# Side-chain swaps in a minibinder against a DUF413 protein

The target was a DUF413 domain-containing protein from an unclassified Psychrosphaera.

Target sequence: MINDIRKQRTRFYDDLNFPEGFRRCGLFTVLEAEFLTQNGQLLKALAECAIEPILDEEREFVDAIVNGATSTQLSVKVWRKYQLAIEHRRAKRFFMSAHCGNGQIAINT

Starting minibinder: SDEELERVVERVLESRRLRALIREWRRKGLSEAEVLRRAPFEAMKAVRRIIRSGKVSRRVRELPAPEQVRAVRRGLLRLIRELQ

Modelled complex:
Amino acid sequence: MINDIRKQRTRFYDDLNFPEGFRRCGLFTVLEAEFLTQNGQLLKALAECAIEPILDEEREFVDAIVNGATSTQLSVKVWRKYQLAIEHRRAKRFFMSAHCGNGQIAINT
Amino acid sequence: SDEELERVVERVLESRRLRALIREWRRKGLSEAEVLRRAPFEAMKAVRRIIRSGKVSRRVRELPAPEQVRAVRRGLLRLIRELQ
């Protein structure tokens, strides 16, 4: 059983992509940042299909994030915002590294 | 986009075990939506096992999890239609 993720409330951080934290990065309201910190471990496990959803909110999250369904749920909004942000920051780090090195990589293709 | 990842996913989706699970869920009356909630979990377990085994390139090992899940989801949609 994987209920321990749901009960332990382990805080979620992403120091690689958000060294300033979620509250200070300019992308999340205070409420969204707290929601992500409190729930992000669970959301990550669901999004990566590491655990099965067992609550209706979790099923809606998986339907939206994994299977592409429409949702207005806060968890879906926050997770999509987070995922877009880390994709942008990862691409930016990759681009900057390639320009400092040889500069000519498959970014243009 | 990644032919190697697609081959890993295809290998997983040809698994007798996964196909038997999907058929069993449909026989028990689970809807397509309920199957799509469960099948990616089982498929990703198999994908992760192959990736951890070291039988894939470094590039595939380093692909972000969302990209892996998207590839699995695309394949599962085709498989579920095939098994109807």
């Amino acid at each position: 059983m994987i209920n321990d993720i749901r009960k332990q409330r382990t805080r979620f951080y992403d120091d690689l992509n958000f060294p300033e934290g979620f509250r200070r990065c300019g992308l999340f309201t205070v409420l969204e940042a707290e929601f992500l910190t409190q729930n992000g471990q669970l959301l990550k496990a669901l999004a990566e299909c590491a655990i099965e959803p067992i609550l209706d909110e979790e099923r809606e999250f998986v339907d939206a994030i994994v299977n592409g369904a429409t949702s207005t749920q806060l968890s879906v909004k926050v997770w999509r915002k987070y995922q877009l942000a880390i994709e942008h920051r990862r691409a930016k780090r990759f681009f900057m590294s390639a320009h400092c090195g040889n500069g000519q990589i498959a970014i243009n293709t | 986009s990644d032919e190697e990842l697609e081959r890993v996913v295809e290998r997983v989706l040809e698994s007798r075990r996964l196909r038997a699970l999907i058929r069993e869920w449909r026989r028990k009356g689970l809807s397509e939506a309920e199957v799509l909630r469960r099948a990616p979990f089982e498929a990703m377990k198999a994908v992760r096992r192959i990736i951890r085994s070291g039988k894939v390139s470094r590039r595939v090992r380093e692909l972000p999890a969302p990209e892996q899940v998207r590839a699995v989801r695309r394949g599962l949609l085709r498989l579920i239609r095939e098994l109807q």

All structures and binding effects described here were computed, and none was measured at the bench.

## 1. L13M

Swapping L13M in the binder's first helix put the design ahead in the prediction. Neither leucine nor methionine made lasting contact with the target, so the interface did not explain the gain. This variant became the baseline.

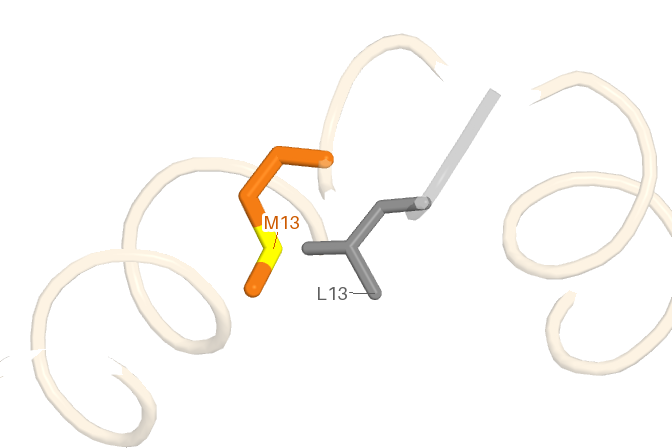
L13M, with no target residue near enough to draw; close-ups show the old side chain in gray, the new in orange and target residues in blue. Each close-up shows one of several predicted models, with close polar atoms joined by dashes; the text follows the consensus of the predictions, so the two can differ.

## 2. P66E and R70Q

Together, P66E and R70Q in helix 5 ranked higher, and both were kept. The binder's Pro66 had only grazed target Gln83, whereas glutamate formed a salt bridge with target Arg90, despite lying near the acidic Glu87. Binder position 70 traded its salt bridge with Glu87 for a hydrogen bond to the target's Val66 backbone. Either swap, or both, could have helped.

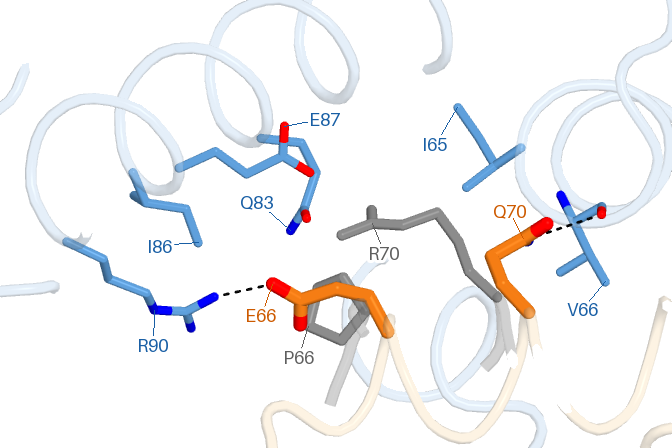
P66E and R70Q with target Val66, Gln83, Glu87 and Arg90.

## 3. L36D

The helix 3 swap L36D ranked lower than the baseline. The backbone hydrogen bond to target Asn67 survived, but binder Pro40 left target Cys49 and binder Gln70 lost its hydrogen bond. The added charge may have unsettled neighboring contacts.

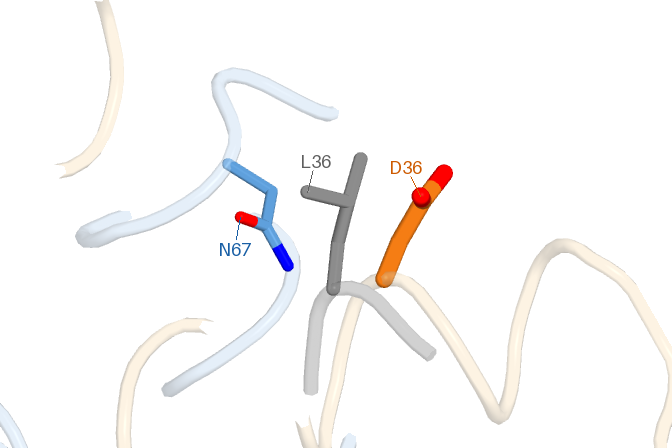
L36D beside target Asn67.

## 4. R48H

With R48H, also in helix 3, the design came out far behind in the prediction. The binder's Arg48 had hydrogen-bonded to the backbone of target Glu48 and Cys49 while resting against Ala50. Histidine held none of these contacts, probably for lack of reach.

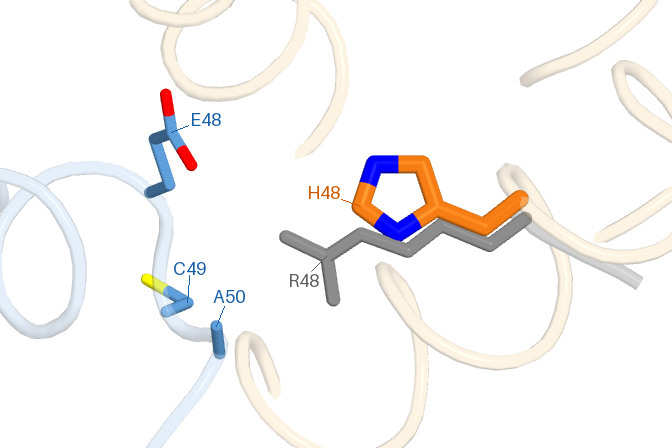
R48H with target Glu48, Cys49 and Ala50.

## 5. R73L

R73L in helix 5 ranked much lower. Arginine had lain against target Asn67 and hydrogen-bonded to the backbone of Val66 and Asn67. Leucine has no side-chain donors for such bonds, and the variant could not be placed reliably on the target.

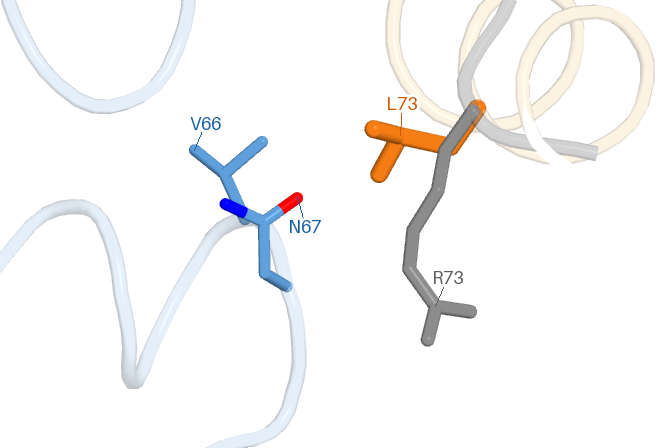
R73L with target Val66 and Asn67.

## 6. V69K

V69K left the design well behind in the prediction. Valine, on helix 5, had nestled among target Glu48, Cys49 and Val66. A long, charged lysine plausibly suited that snug spot poorly, though the modelled complex was too uncertain to show how.

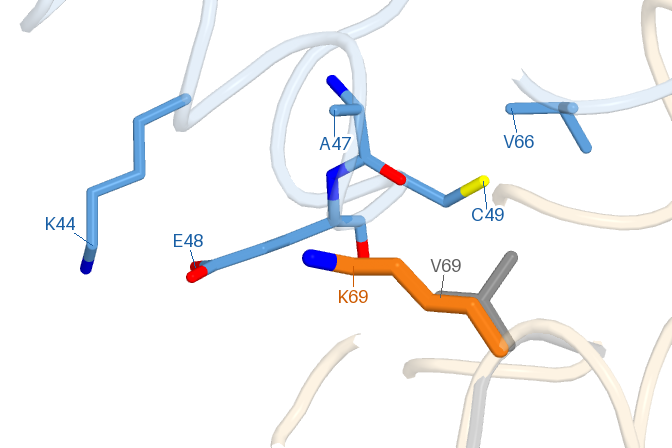
V69K laid onto the earlier design's pose, with target Glu48, Cys49 and Val66.

## 7. R37E

The charge reversal R37E in helix 3 ranked far lower. Arginine had leaned against target Pro53 and Arg59 and formed a salt bridge with Asp63. Glutamate lost those contacts and put a negative charge beside Asp63, presumably turning attraction into repulsion.

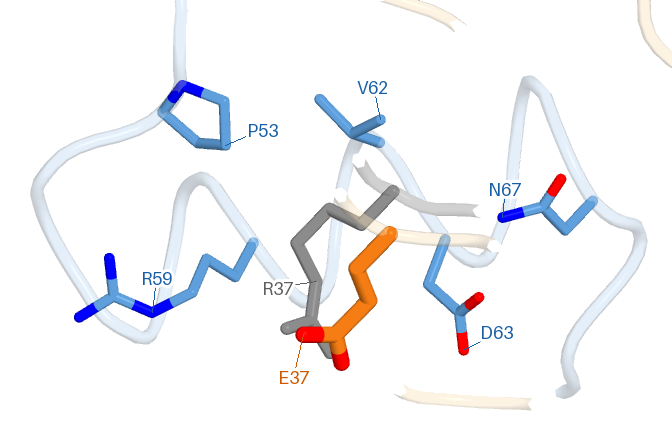
R37E with target Pro53, Arg59 and Asp63.

## 8. R73K

R73K came out behind in the prediction, though by less than leucine had. Lysine kept the positive charge but only brushed target Val66 and Asn67, and binder Gln70 also lost its hydrogen bond. Charge alone seemed a poor substitute for arginine's broad guanidinium group.

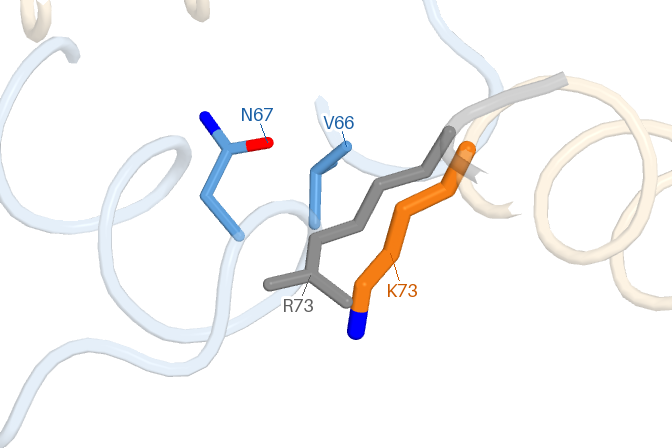
R73K with target Val66 and Asn67.

## 9. R48V

The R48V variant ranked far below the baseline, with no dependable binding arrangement. Short, nonpolar valine could not replace arginine's hydrogen bonds to the target backbone at Glu48 and Cys49, a likely cause of the drop.

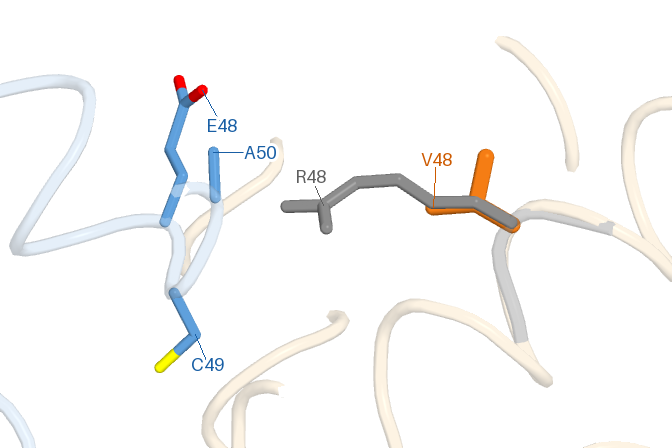
R48V laid onto the earlier design's pose, with target Glu48, Cys49 and Ala50.

## 10. R48L

R48L also fell far behind in the prediction, and its position on the target was uncertain. Leucine might have mimicked arginine's nonpolar contact with target Ala50, but it offered nothing to the neighboring backbone carbonyls.

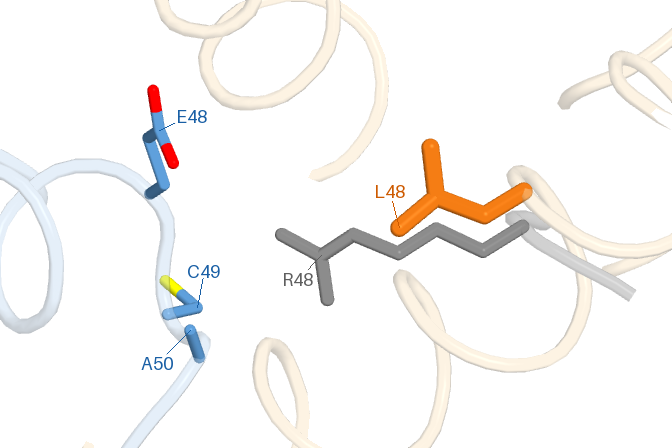
R48L with target Glu48, Cys49 and Ala50.

## 11. P40N

P40N in helix 3 ranked about level with the baseline and was not kept. Asparagine retained proline's contact with target Cys49 and added a hydrogen bond to Asn67. Binder Leu36 meanwhile exchanged its backbone hydrogen bond to Asn67 for simple packing, so gains and losses may have cancelled.

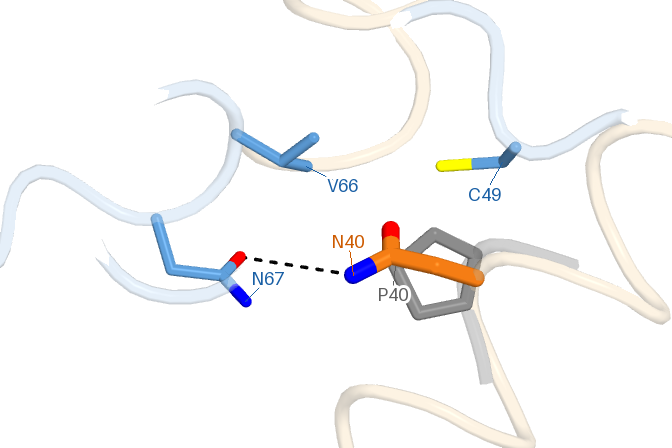
P40N with target Cys49, Val66 and Asn67.

## 12. M44R

After M44R in helix 3, the design ranked much lower. Like methionine, arginine touched target Cys49, and it added a hydrogen bond to the target's Glu48 backbone. However, binder Arg48 lost its own bond there, Pro40 left target Cys49, and Arg37 left target Pro53. A second arginine one turn from Arg48 perhaps crowded and repelled it.

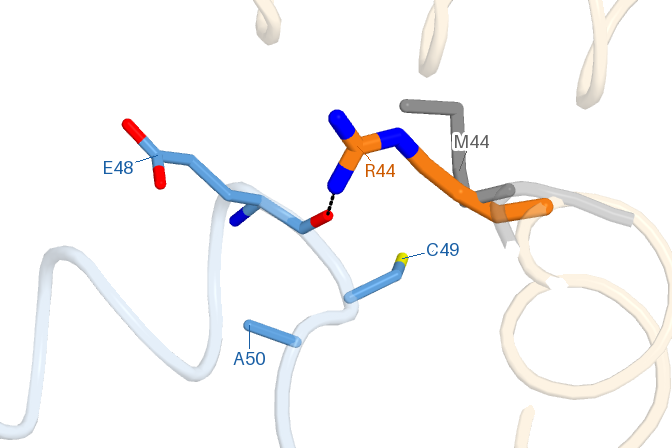
M44R with target Glu48, Cys49 and Ala50.

## 13. R73N

R73N came out far behind in the prediction and yielded no trustworthy complex. Asparagine can donate hydrogen bonds, but it was probably too short to reach the backbone of target Val66 and Asn67 as arginine had.

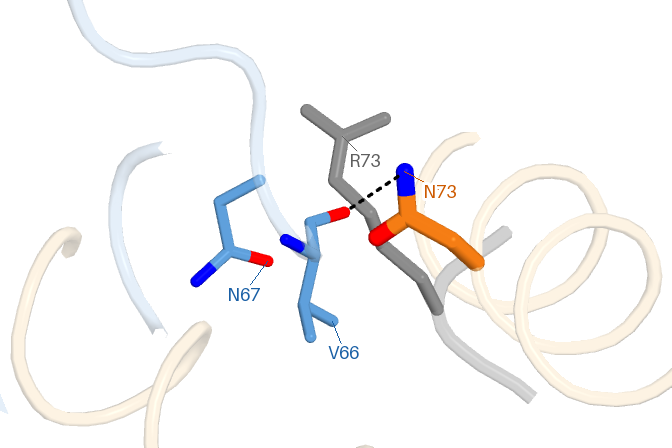
R73N with target Val66 and Asn67.

## 14. R48I

Isoleucine, through R48I, likewise ranked far lower, with an unreliable placement. As with histidine, valine and leucine, the result suggested that the target backbone around Glu48 and Cys49 called for a long hydrogen-bond donor.

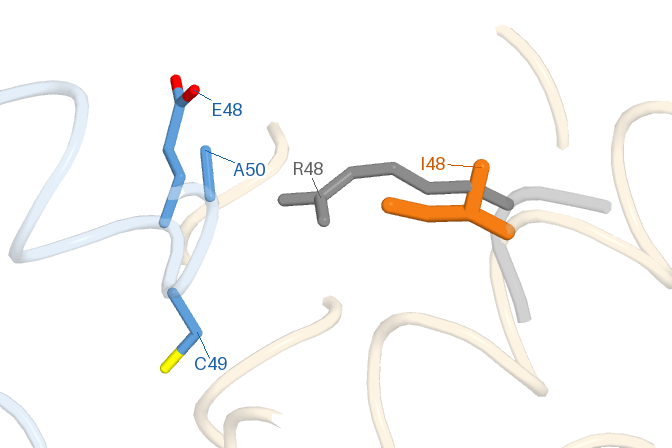
R48I with target Glu48, Cys49 and Ala50.

## 15. F41N and E42I

The helix 3 pair F41N and E42I landed far behind in the prediction, without a convincing docked position. Binder Phe41 had covered the target loop at Ala50, Ile51 and Glu52, while binder Glu42 had merely sat near the similarly charged Glu52. Losing the aromatic ring seemed the likelier cause, but neither swap was tested alone.

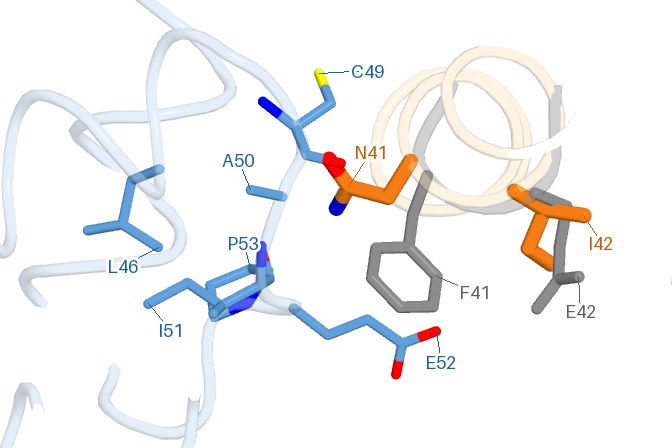
F41N and E42I laid onto the earlier design's pose, with target Ala50, Ile51 and Glu52.

## 16. A33L and R37G

Combining A33L and R37G in helix 3 gave a much lower rank. Alanine had skimmed target Asp63, and leucine found no stable partner. Glycine gave up the Asp63 salt bridge and only lightly touched target Pro53 and Asn67. That loss echoed R37E, although the leucine or glycine's tendency to loosen helices may also have mattered.

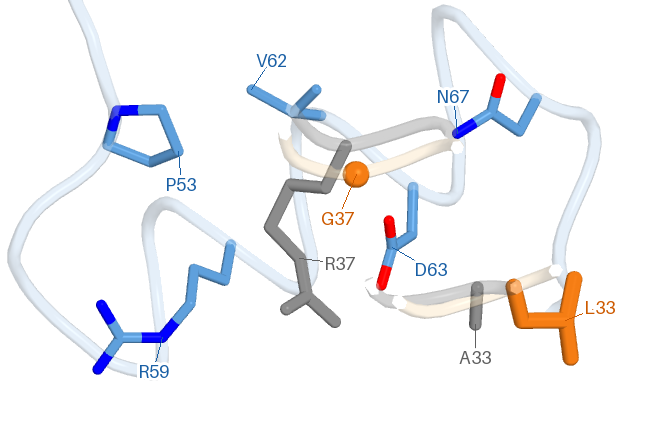
A33L and R37G with target Pro53, Arg59, Asp63 and Asn67.

## 17. A65K

A65K in helix 5 ranked essentially even with the baseline and was not adopted. Lysine rested against target Glu48, as alanine had, without forming a salt bridge. Binder Arg48 lost its hydrogen bond to that residue's backbone, so this particular bond appeared dispensable on its own.

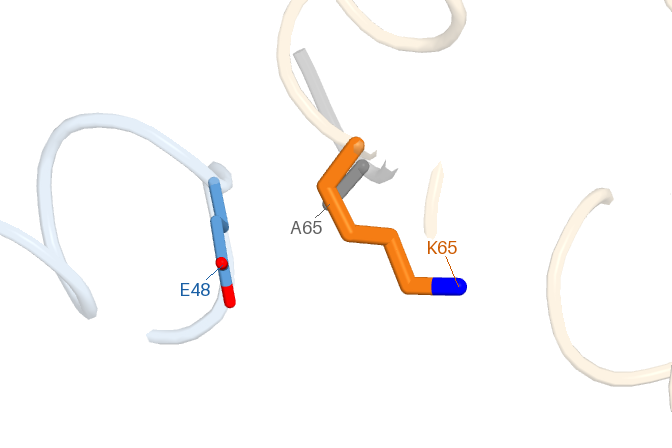
A65K beside target Glu48.

## 18. V69A

Trimming the side chain with V69A sent the design far behind in the prediction and left its docking unresolved. Alanine probably underfilled the space among target Glu48, Cys49 and Val66. Together with V69K, this pointed to a need for moderate nonpolar bulk.

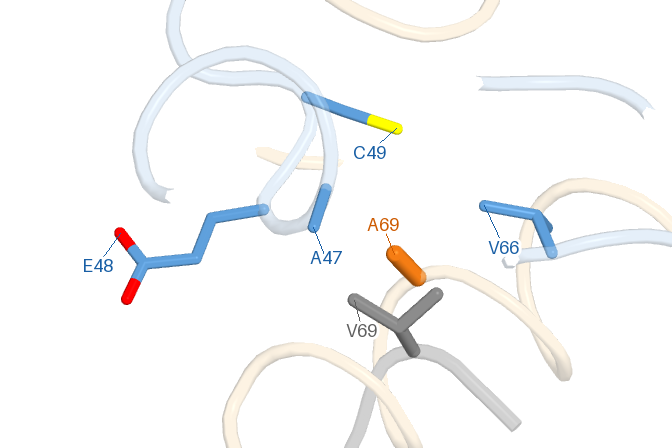
V69A with target Glu48, Cys49 and Val66.

## 19. P40M

P40M came out ahead in the prediction and was kept. Where proline in the baseline had met only target Cys49, methionine lay against both Cys49 and Val66, and binder Arg37 settled closer against target Asp63. Since asparagine here had brought no gain, wider hydrophobic contact was a better explanation than simply removing a proline from the helix.

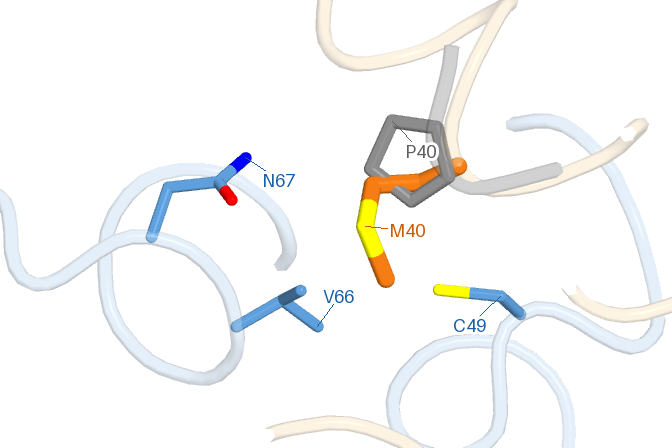
P40M with target Cys49, Val66 and Asn67.

## The final design

The best design carried L13M, P40M, P66E and R70Q. It ranked far higher than the starting minibinder, and its interface was predicted with confidence.

Final sequence: SDEELERVVERVMESRRLRALIREWRRKGLSEAEVLRRAMFEAMKAVRRIIRSGKVSRRVRELPAEEQVQAVRRGLLRLIRELQ

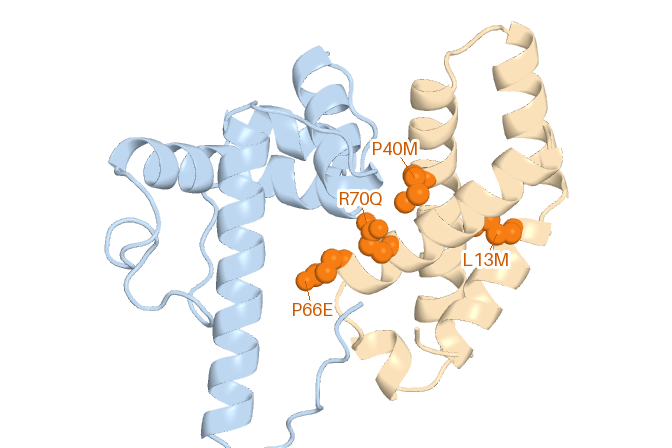
The final complex, with the target in pale blue, the binder in pale orange and side chains changed from the start as orange spheres.

## What the predictions favored

Binder helices 3 and 5 carried the interface. Around target Cys49 and Val66, the predictions favored uncharged, hydrophobic side chains: methionine at binder positions 40 and 44 and valine at 69. Binder Phe41 covered the adjoining target loop, though its role was never isolated.

Around these residues, the predictions favored arginines. Binder Arg48 and Arg73 hydrogen-bonded to the target backbone near Glu48 and Asn67, respectively, and Arg37 paired with target Asp63. Binder Glu66 and Gln70 were favored as a pair, reaching target Arg90 and the Val66 backbone. Position 65 tolerated alanine or lysine, and the benefit of Met13 remained unexplained.

The changes to avoid were shorter replacements for those arginines, even lysine at 73, negative charge at 36 or 37, long positive side chains at 44 or 69, and too little bulk at 69.